Biochemist: What surface does this minibinder cover? The target is an alginate lyase family protein from Bacteroides finegoldii.

Target sequence: HLMVLAYLDRTDRIREVAEQSILPKMGTQIADDGSLPQELKRTLSLHYSTFALEALMEANQITSQVGINLWSTPAPNGKVASQAVDYLYPYYLNPESWKFKQIKPFDQSRAAILLYEAGTALGNQKYIDTAKRIGLKYSTSDVETIPYLILKKK

Starting binder: DWLFLRLVVAEEFLFFNTKSEGRRKLRRIERMVRSGDLSSAQRRYLLDAIRDAREYVEDGGFDDDDD

Modelled complex:
Amino acid sequence: HLMVLAYLDRTDRIREVAEQSILPKMGTQIADDGSLPQELKRTLSLHYSTFALEALMEANQITSQVGINLWSTPAPNGKVASQAVDYLYPYYLNPESWKFKQIKPFDQSRAAILLYEAGTALGNQKYIDTAKRIGLKYSTSDVETIPYLILKKK
Amino acid sequence: DWLFLRLVVAEEFLFFNTKSEGRRKLRRIERMVRSGDLSSAQRRYLLDAIRDAREYVEDGGFDDDDD
């Protein structure tokens, strides 16, 4: 009985963080074209744009348990995280077309993980298909570059 | 609680615009992770994520470089 009440209290706290912190701040980070301007200034701008979305992916694994899909739920200012995925998508297909600073090669396997998770959450088969195509190139080579993205492996 | 702490860590990665702000937030969550009631594996997982986030904070491009 007390465990159920503690569980429900945690659910309310998770919903509060998602609605009152994550979504509003996500909305302020996404420009009208879907880009993440704070990340575009960086010397590994594709990498760090991806890092920001990977943090959202980790948060979504938790908030989805309380019924909140961070990929599709609009921020108060109307921005939606799927817009950022749409912006980055052609560069995940073809990283050499990226025009901002990226002084080290981009690790496409991170894009596969992100596209699979976001595509599943959005019902976007194009993202899922692209994730699978990229994944055929990479078996498991660099799992430790994003340890918080070792999703549900226990 | 492990689940909520994971959410707080993810939130902090998204929500700073200055190097000083990022450093303060990472120090705060590192203290929470080190003092929290976590298994050794859970603690290592979050400390590794914090280490990766520190690289993110220390790279250039933030509006407020340290003085």
């Amino acid at each position: 009985h007390l465990m159920v009440l503690a569980y429900l209290d945690r659910t309310d706290r998770i919903r509060e963080v998602a609605e009152q912190s994550i979504l509003p701040k996500m909305g302020t980070q996404i420009a009208d074209d879907g880009s993440l301007p704070q990340e575009l200034k960086r010397t590994l701008s594709l990498h760090y744009s991806t890092f920001a979305l990977e943090a959202l992916m980790e948060a979504n694994q938790i908030t989805s348990q309380v019924g909140i899909n961070l990929w599709s739920t609009p921020a108060p200012n109307g921005k939606v995280a799927s817009q950022a995925v749409d912006y980055l998508y052609p560069y995940y297909l073809n990283p050499e077309s990226w025009k901002f600073k990226q002084i080290k090669p981009f690790d496409q396997s991170r894009a596969a993980i992100l596209l699979y998770e976001a595509g599943t959450a959005l019902g976007n088969q194009k993202y899922i298909d692209t994730a699978k195509r990229i994944g055929l190139k990479y078996s498991t080579s660099d799992v430790e570059t994003i340890p918080y993205l070792i999703l549900k492996k226990k | 609680d492990w689940l909520f702490l994971r959410l707080v860590v993810a939130e902090e990665f998204l929500f700073f615009n200055t190097k000083s702000e990022g450093r303060r937030k990472l120090r705060r969550i590192e203290r929470m992770v080190r003092s929290g009631d976590l298994s050794s594996a859970q603690r290592r997982y979050l400390l590794d994520a914090i280490r990766d986030a520190r690289e993110y904070v220390e790279d250039g491009g933030f509006d407020d470089d340290d003085d």

Structural biologist: A mostly helical face, with a hydrophobic patch bordered by charged residues and a loop. All structures and outcomes here come from comparing computed models, not from measurement.

Biochemist: Step one is L3D/N17E. In the binder's first helix, L3 rests against target I62, while loop residue N17 grazes target Q29 and Q38. What happens?

Structural biologist: Predicted binding is greatly improved, and both replacements carry forward. D3 still touches I62, adding a salt bridge to target R10 and a hydrogen bond to Q65. E17 only brushes Q29. Aspartate plausibly suits this polar rim, though neither replacement is isolated.

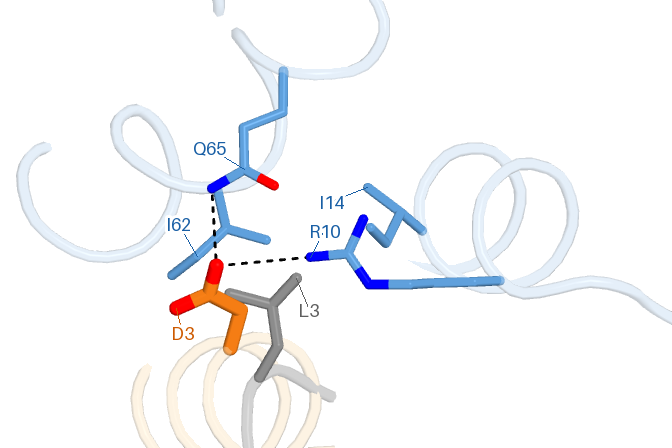
L3D near target R10, I14, I62 and Q65, with the old side chain gray, the new orange and target residues blue. Throughout, dashed lines are the polar contacts of just the one model drawn; the text counts only contacts that most of the models share.

Biochemist: And A53G/D59S? A53, in the third helix, meets target F51; loop residue D59 skims target T43 and Y48.

Structural biologist: This is expected to hurt. S59 hydrogen-bonds to Y48, but G53 hardly reaches F51. Glycine may cost both packing and helix stability.

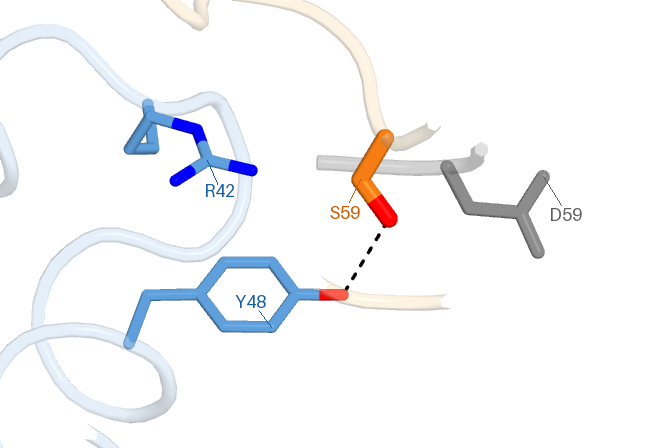
D59S beside target R42 and Y48.

Biochemist: What about F15N/G60S, both in loops? F15 lies against target K25, M26, Q29, L36 and A52; G60 grazes target R42 and T43.

Structural biologist: Predicted binding is sharply reduced. N15 keeps only target K25, and S60 brushes R42. A small amide probably cannot cover the surface the ring does.

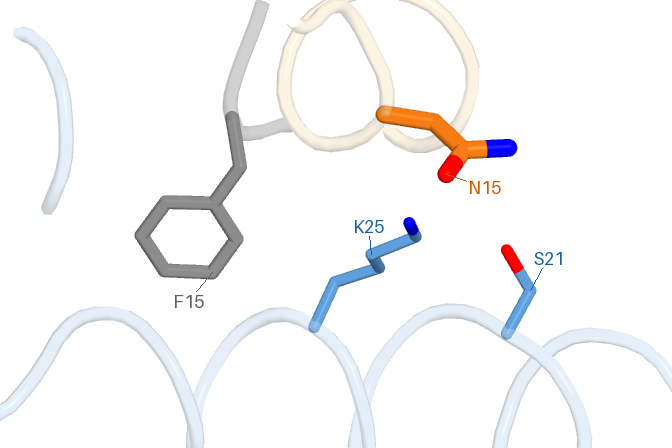
F15N near target S21 and K25, with the old binder laid onto the new pose.

Biochemist: Next is L7V/Y45K. First-helix L7 sits among target I14, V17, A59 and I62, and third-helix Y45 hydrogen-bonds to target E58.

Structural biologist: That is expected to hurt badly. V7 reaches only V17 and I62, and K45 finds no lasting partner. Valine likely underfills the hydrophobic patch.

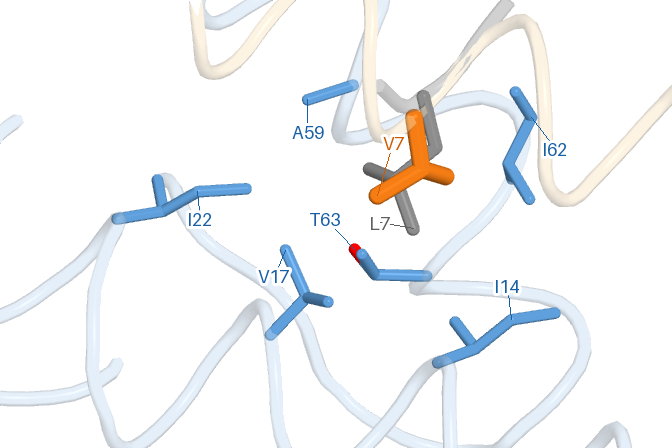
L7V among target I14, V17, I22, A59, I62 and T63.

Biochemist: How does L7Y/F13Y fare? It changes that same leucine and first-helix F13, which touches target F51.

Structural biologist: Predicted binding falls steeply. Y7 adds target I22 and T63 and hydrogen-bonds to the backbone of I14 and A18; Y13 adds target A55. But binder D3, F4 and F15 each lose a contact, so the extra bulk may unsettle the fit.

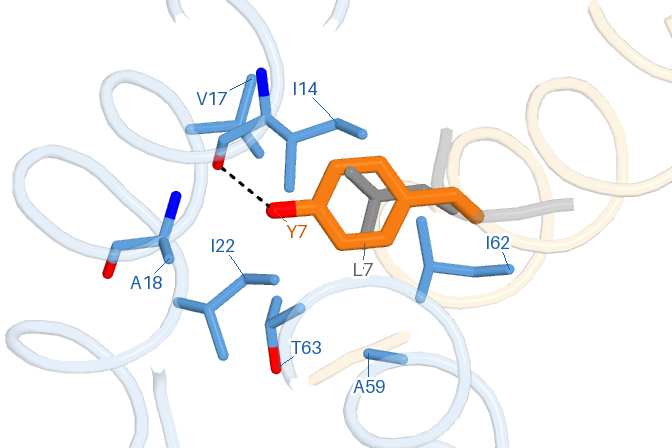
L7Y among target I14, V17, A18, I22, A59, I62 and T63.

Biochemist: And L7M/F15I, replacing the patch leucine and the ring beside target K25?

Structural biologist: The pair is expected to hurt greatly. M7 trades target A59 for I22, while I15 retains only target K25. Both remain hydrophobic, which suggests that shape matters too.

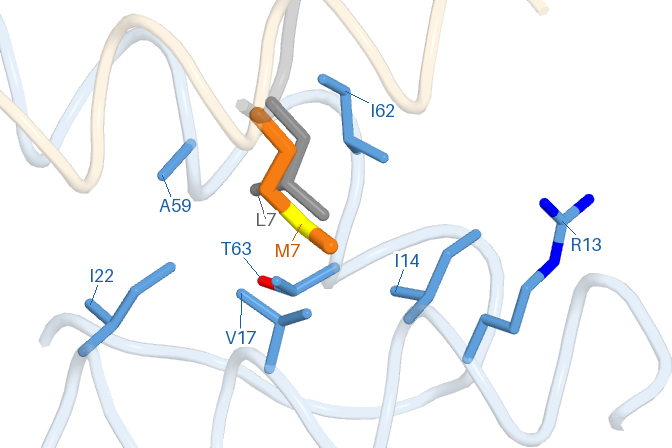
L7M near target I14, V17, I22, A59 and I62.

Biochemist: F15M/Y45H changes that ring and the tyrosine on target E58. What follows?

Structural biologist: A large reduction in predicted binding. M15 touches only target K25. H45 leaves E58 for target L151 and the backbone of Y148, which apparently does not make up for the lost contacts.

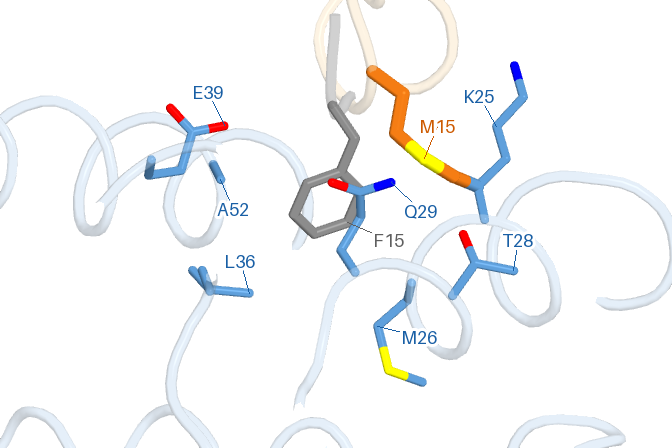
F15M near target K25, M26, Q29, L36 and A52.

Biochemist: Then R6W/G61T? First-helix R6 forms a salt bridge with target E58, hydrogen-bonds to Q61 and touches I62. Loop residue G61 skims target T43.

Structural biologist: Predicted binding is much reduced. W6 lies against E58 and I62 without either polar link, and T61 stays peripheral. Losing the charge pair is a likely cause.

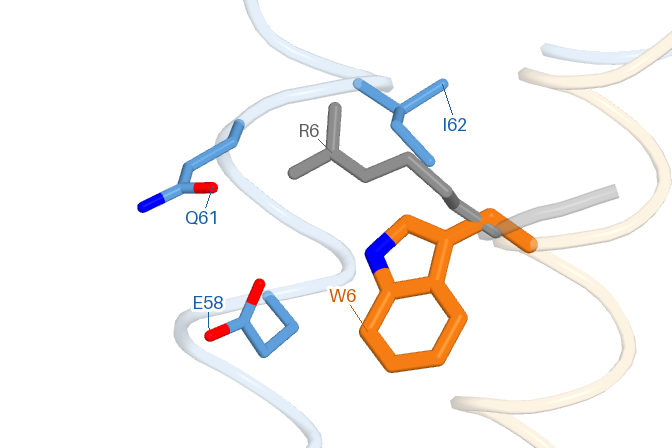
R6W beside target E58, Q61 and I62.

Biochemist: What of L14Y/Y45R? First-helix L14 contacts target I22, K25 and A55, and Y45 contacts target E58.

Structural biologist: It is expected to hurt severely. R45 forms a salt bridge with E58, but Y14 merely grazes target Q29 and A55, and binder F15 loses packing. Tyrosine may be too large there.

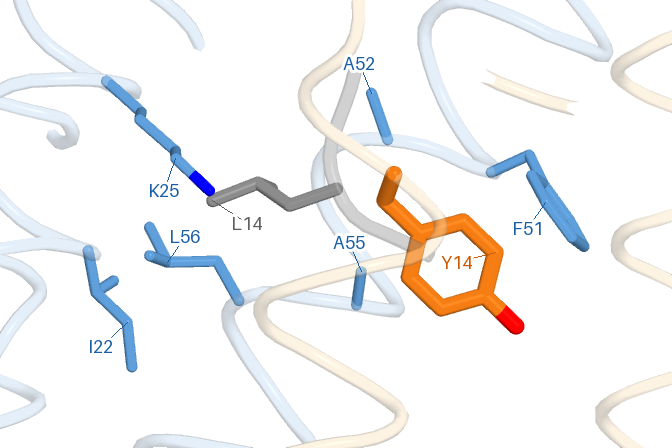
L14Y near target I22, K25, F51, A52, A55 and L56.

Biochemist: And R6K/E17N, changing the arginine on target E58 and the glutamate near target Q29?

Structural biologist: Predicted binding is reduced. K6 just brushes target I62, and the restored N17 skims Q29 and Q38. Charge alone may not replace arginine's reach and hydrogen bonding, though the reversion could contribute.

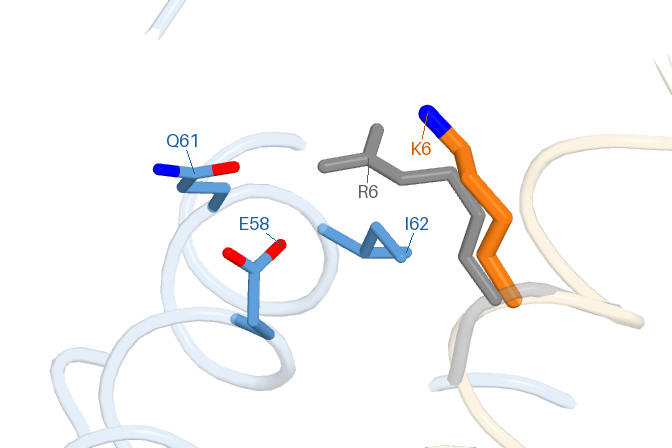
R6K beside target E58, Q61 and I62.

Biochemist: Now F4Y/D52Q. First-helix F4 covers target R13, I14 and V17. Third-helix D52 touches target F51 and pairs with R110, near the like-charged E54.

Structural biologist: Predicted binding is essentially unchanged, so step one's design stays. Y4 keeps only R13, and Q52 scarcely meets F51 or R110. Relief of repulsion might offset the lost contacts.

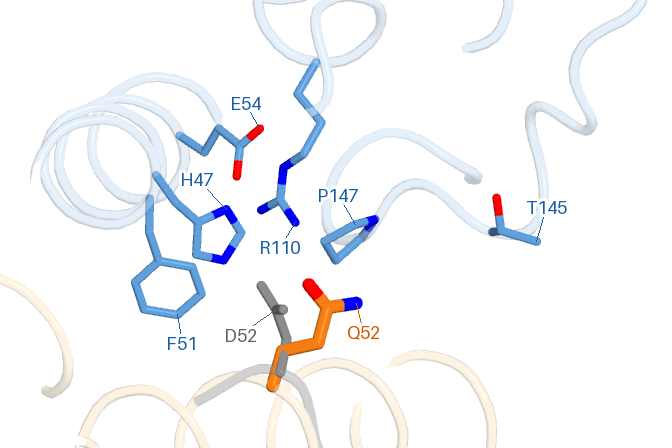
D52Q near target F51, E54 and R110.

Biochemist: What does E11R/F13Y do? First-helix E11 lies on target V17, S21 and I22, hydrogen-bonds to S21 and pairs with target K25. F13 touches target F51.

Structural biologist: It is expected to hurt. R11 still touches S21 and I22 but loses the polar links, while Y13 adds target A55. A positive charge probably sits poorly beside the target's lysine.

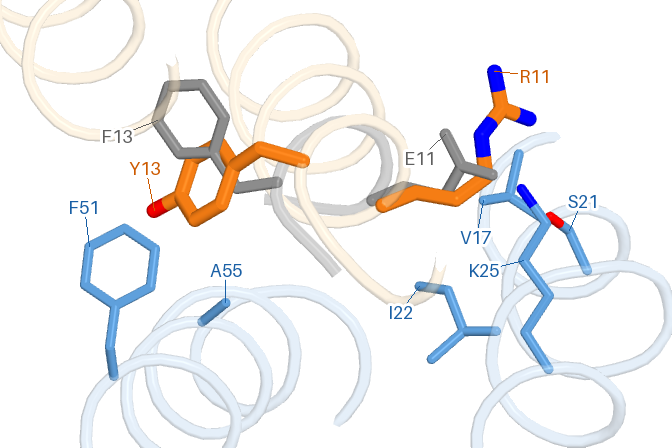
E11R/F13Y near target V17, S21, I22, K25, F51 and A55.

Biochemist: And L7A/A10M? L7 occupies the hydrophobic patch, and A10, a turn along, sits against target E58 and A59.

Structural biologist: Predicted binding is greatly reduced. The binder cannot be placed reliably, so its new contacts are unknown. A cavity at position 7 or crowding at 10 is plausible.

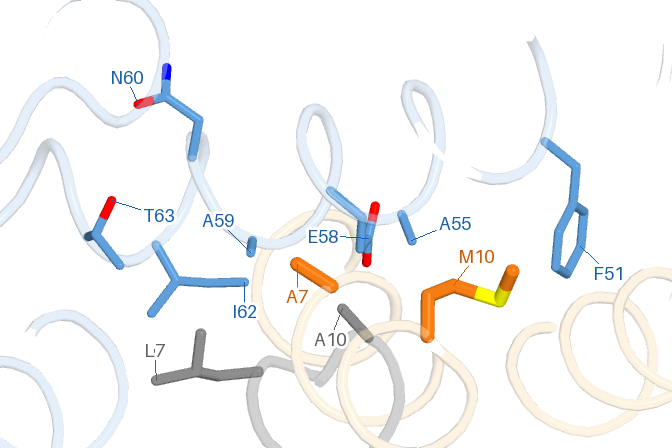
L7A/A10M laid onto the earlier design's pose, near target A55, E58, A59 and I62.

Biochemist: How about G36A/D48N? Neither loop residue G36 nor third-helix D48 has a consistent target contact.

Structural biologist: This is expected to help, and it becomes the best design so far. Neither new residue holds a target contact, so the contacts do not explain the gain. An effect on the binder's own shape or charge is possible.

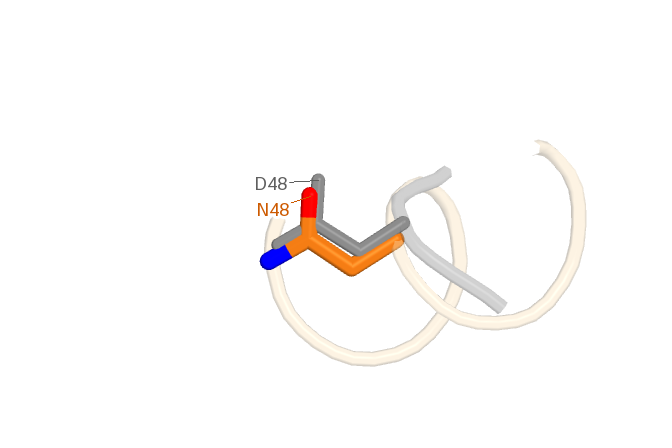
D48N, with no target residue close enough to draw.

Biochemist: From that design, D52E/G60S? D52 pairs with target R110, and G60 now makes backbone hydrogen bonds with target R42 and T43.

Structural biologist: Predicted binding drops sharply. E52 keeps the same contacts, but S60 loses those hydrogen bonds and only grazes T43. The loop may need glycine's backbone freedom.

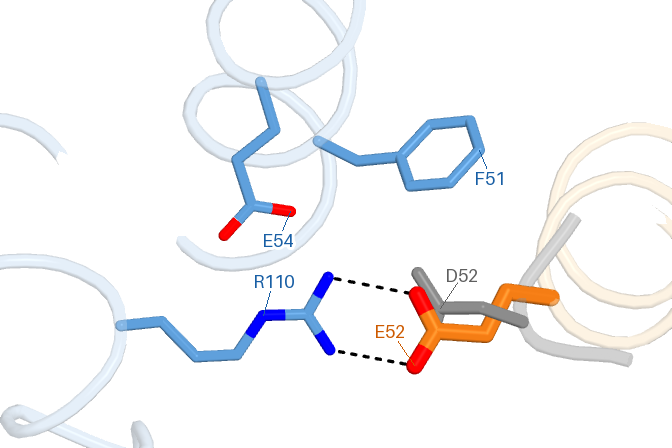
D52E beside target F51, E54 and R110.

Biochemist: And F15N/D59S? Here F15 touches target Q29, while D59 hydrogen-bonds to target Y48 and makes a backbone hydrogen bond with R42.

Structural biologist: These are expected to hurt. N15 shifts to target K25, and S59 keeps Y48 but loses R42. Losing either the ring or that loop bond could be responsible.

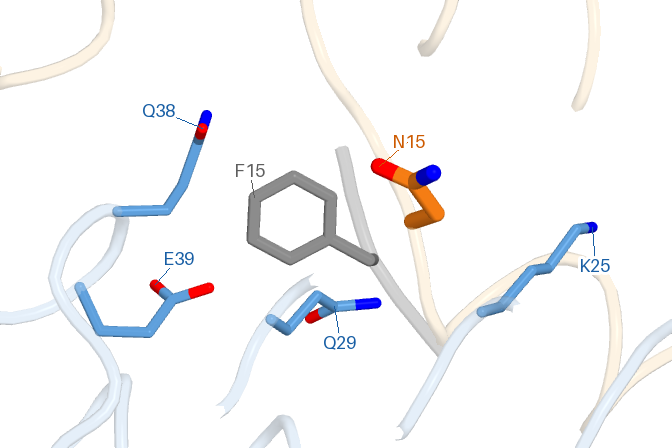
F15N near target K25, Q29, Q38 and E39.

Biochemist: What about F15N/D52E, changing the residues on target Q29 and R110?

Structural biologist: Predicted binding is reduced. N15 again meets target K25 and E52 keeps its partners, but binder A53 loses target F51 and binder D63 loses target K41. The missing ring is a suspect, though it is never replaced alone.

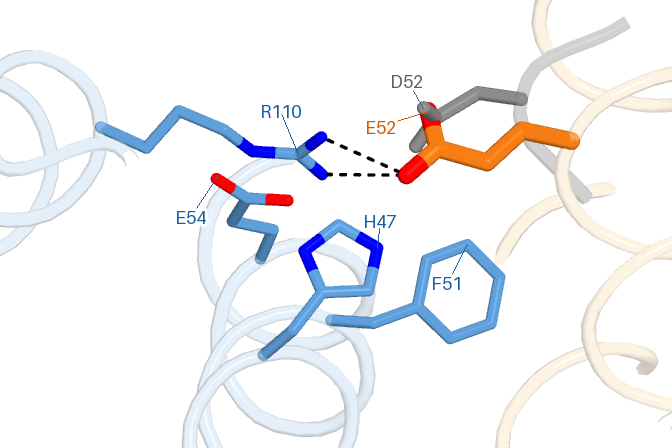
D52E near target H47, F51, E54 and R110.

Biochemist: Which design is best overall?

Structural biologist: The one carrying L3D/N17E/G36A/D48N. Its predicted binding is greatly improved over the start, and its interface is modelled with confidence.

Final binder: DWDFLRLVVAEEFLFFETKSEGRRKLRRIERMVRSADLSSAQRRYLLNAIRDAREYVEDGGFDDDDD

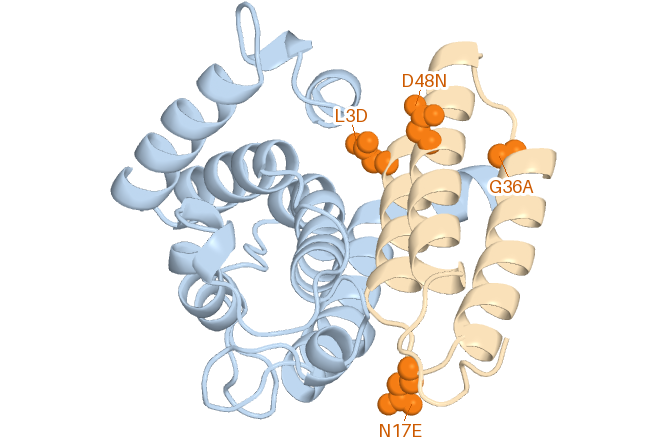
The final complex, with the target pale blue, the binder pale orange and side chains that differ from the start as orange spheres.

Biochemist: So what does this target want from a binder?

Structural biologist: Replacements come in pairs, so each preference is an inference. The predictions favor a closely fitted first helix: leucine at 7 on target I14, V17, A59 and I62, alanine at 10, and leucine at 14 on target I22 and A55, followed by phenylalanine at 15.

Around that core they favor matched polar partners: binder D3 with target R10 and Q65, binder R6 and Y45 with target E58, and binder E11 with target S21 and K25. Binder A53 rests on target F51, and binder D59 and G60 hold the target's loop, as does the unvaried Y56. Binder positions 4 and 52 appear to tolerate some change.

The predictions argue against resizing the core side chains, removing or reversing the charges at 6 and 11, putting glycine at 53, or giving position 60 a side chain.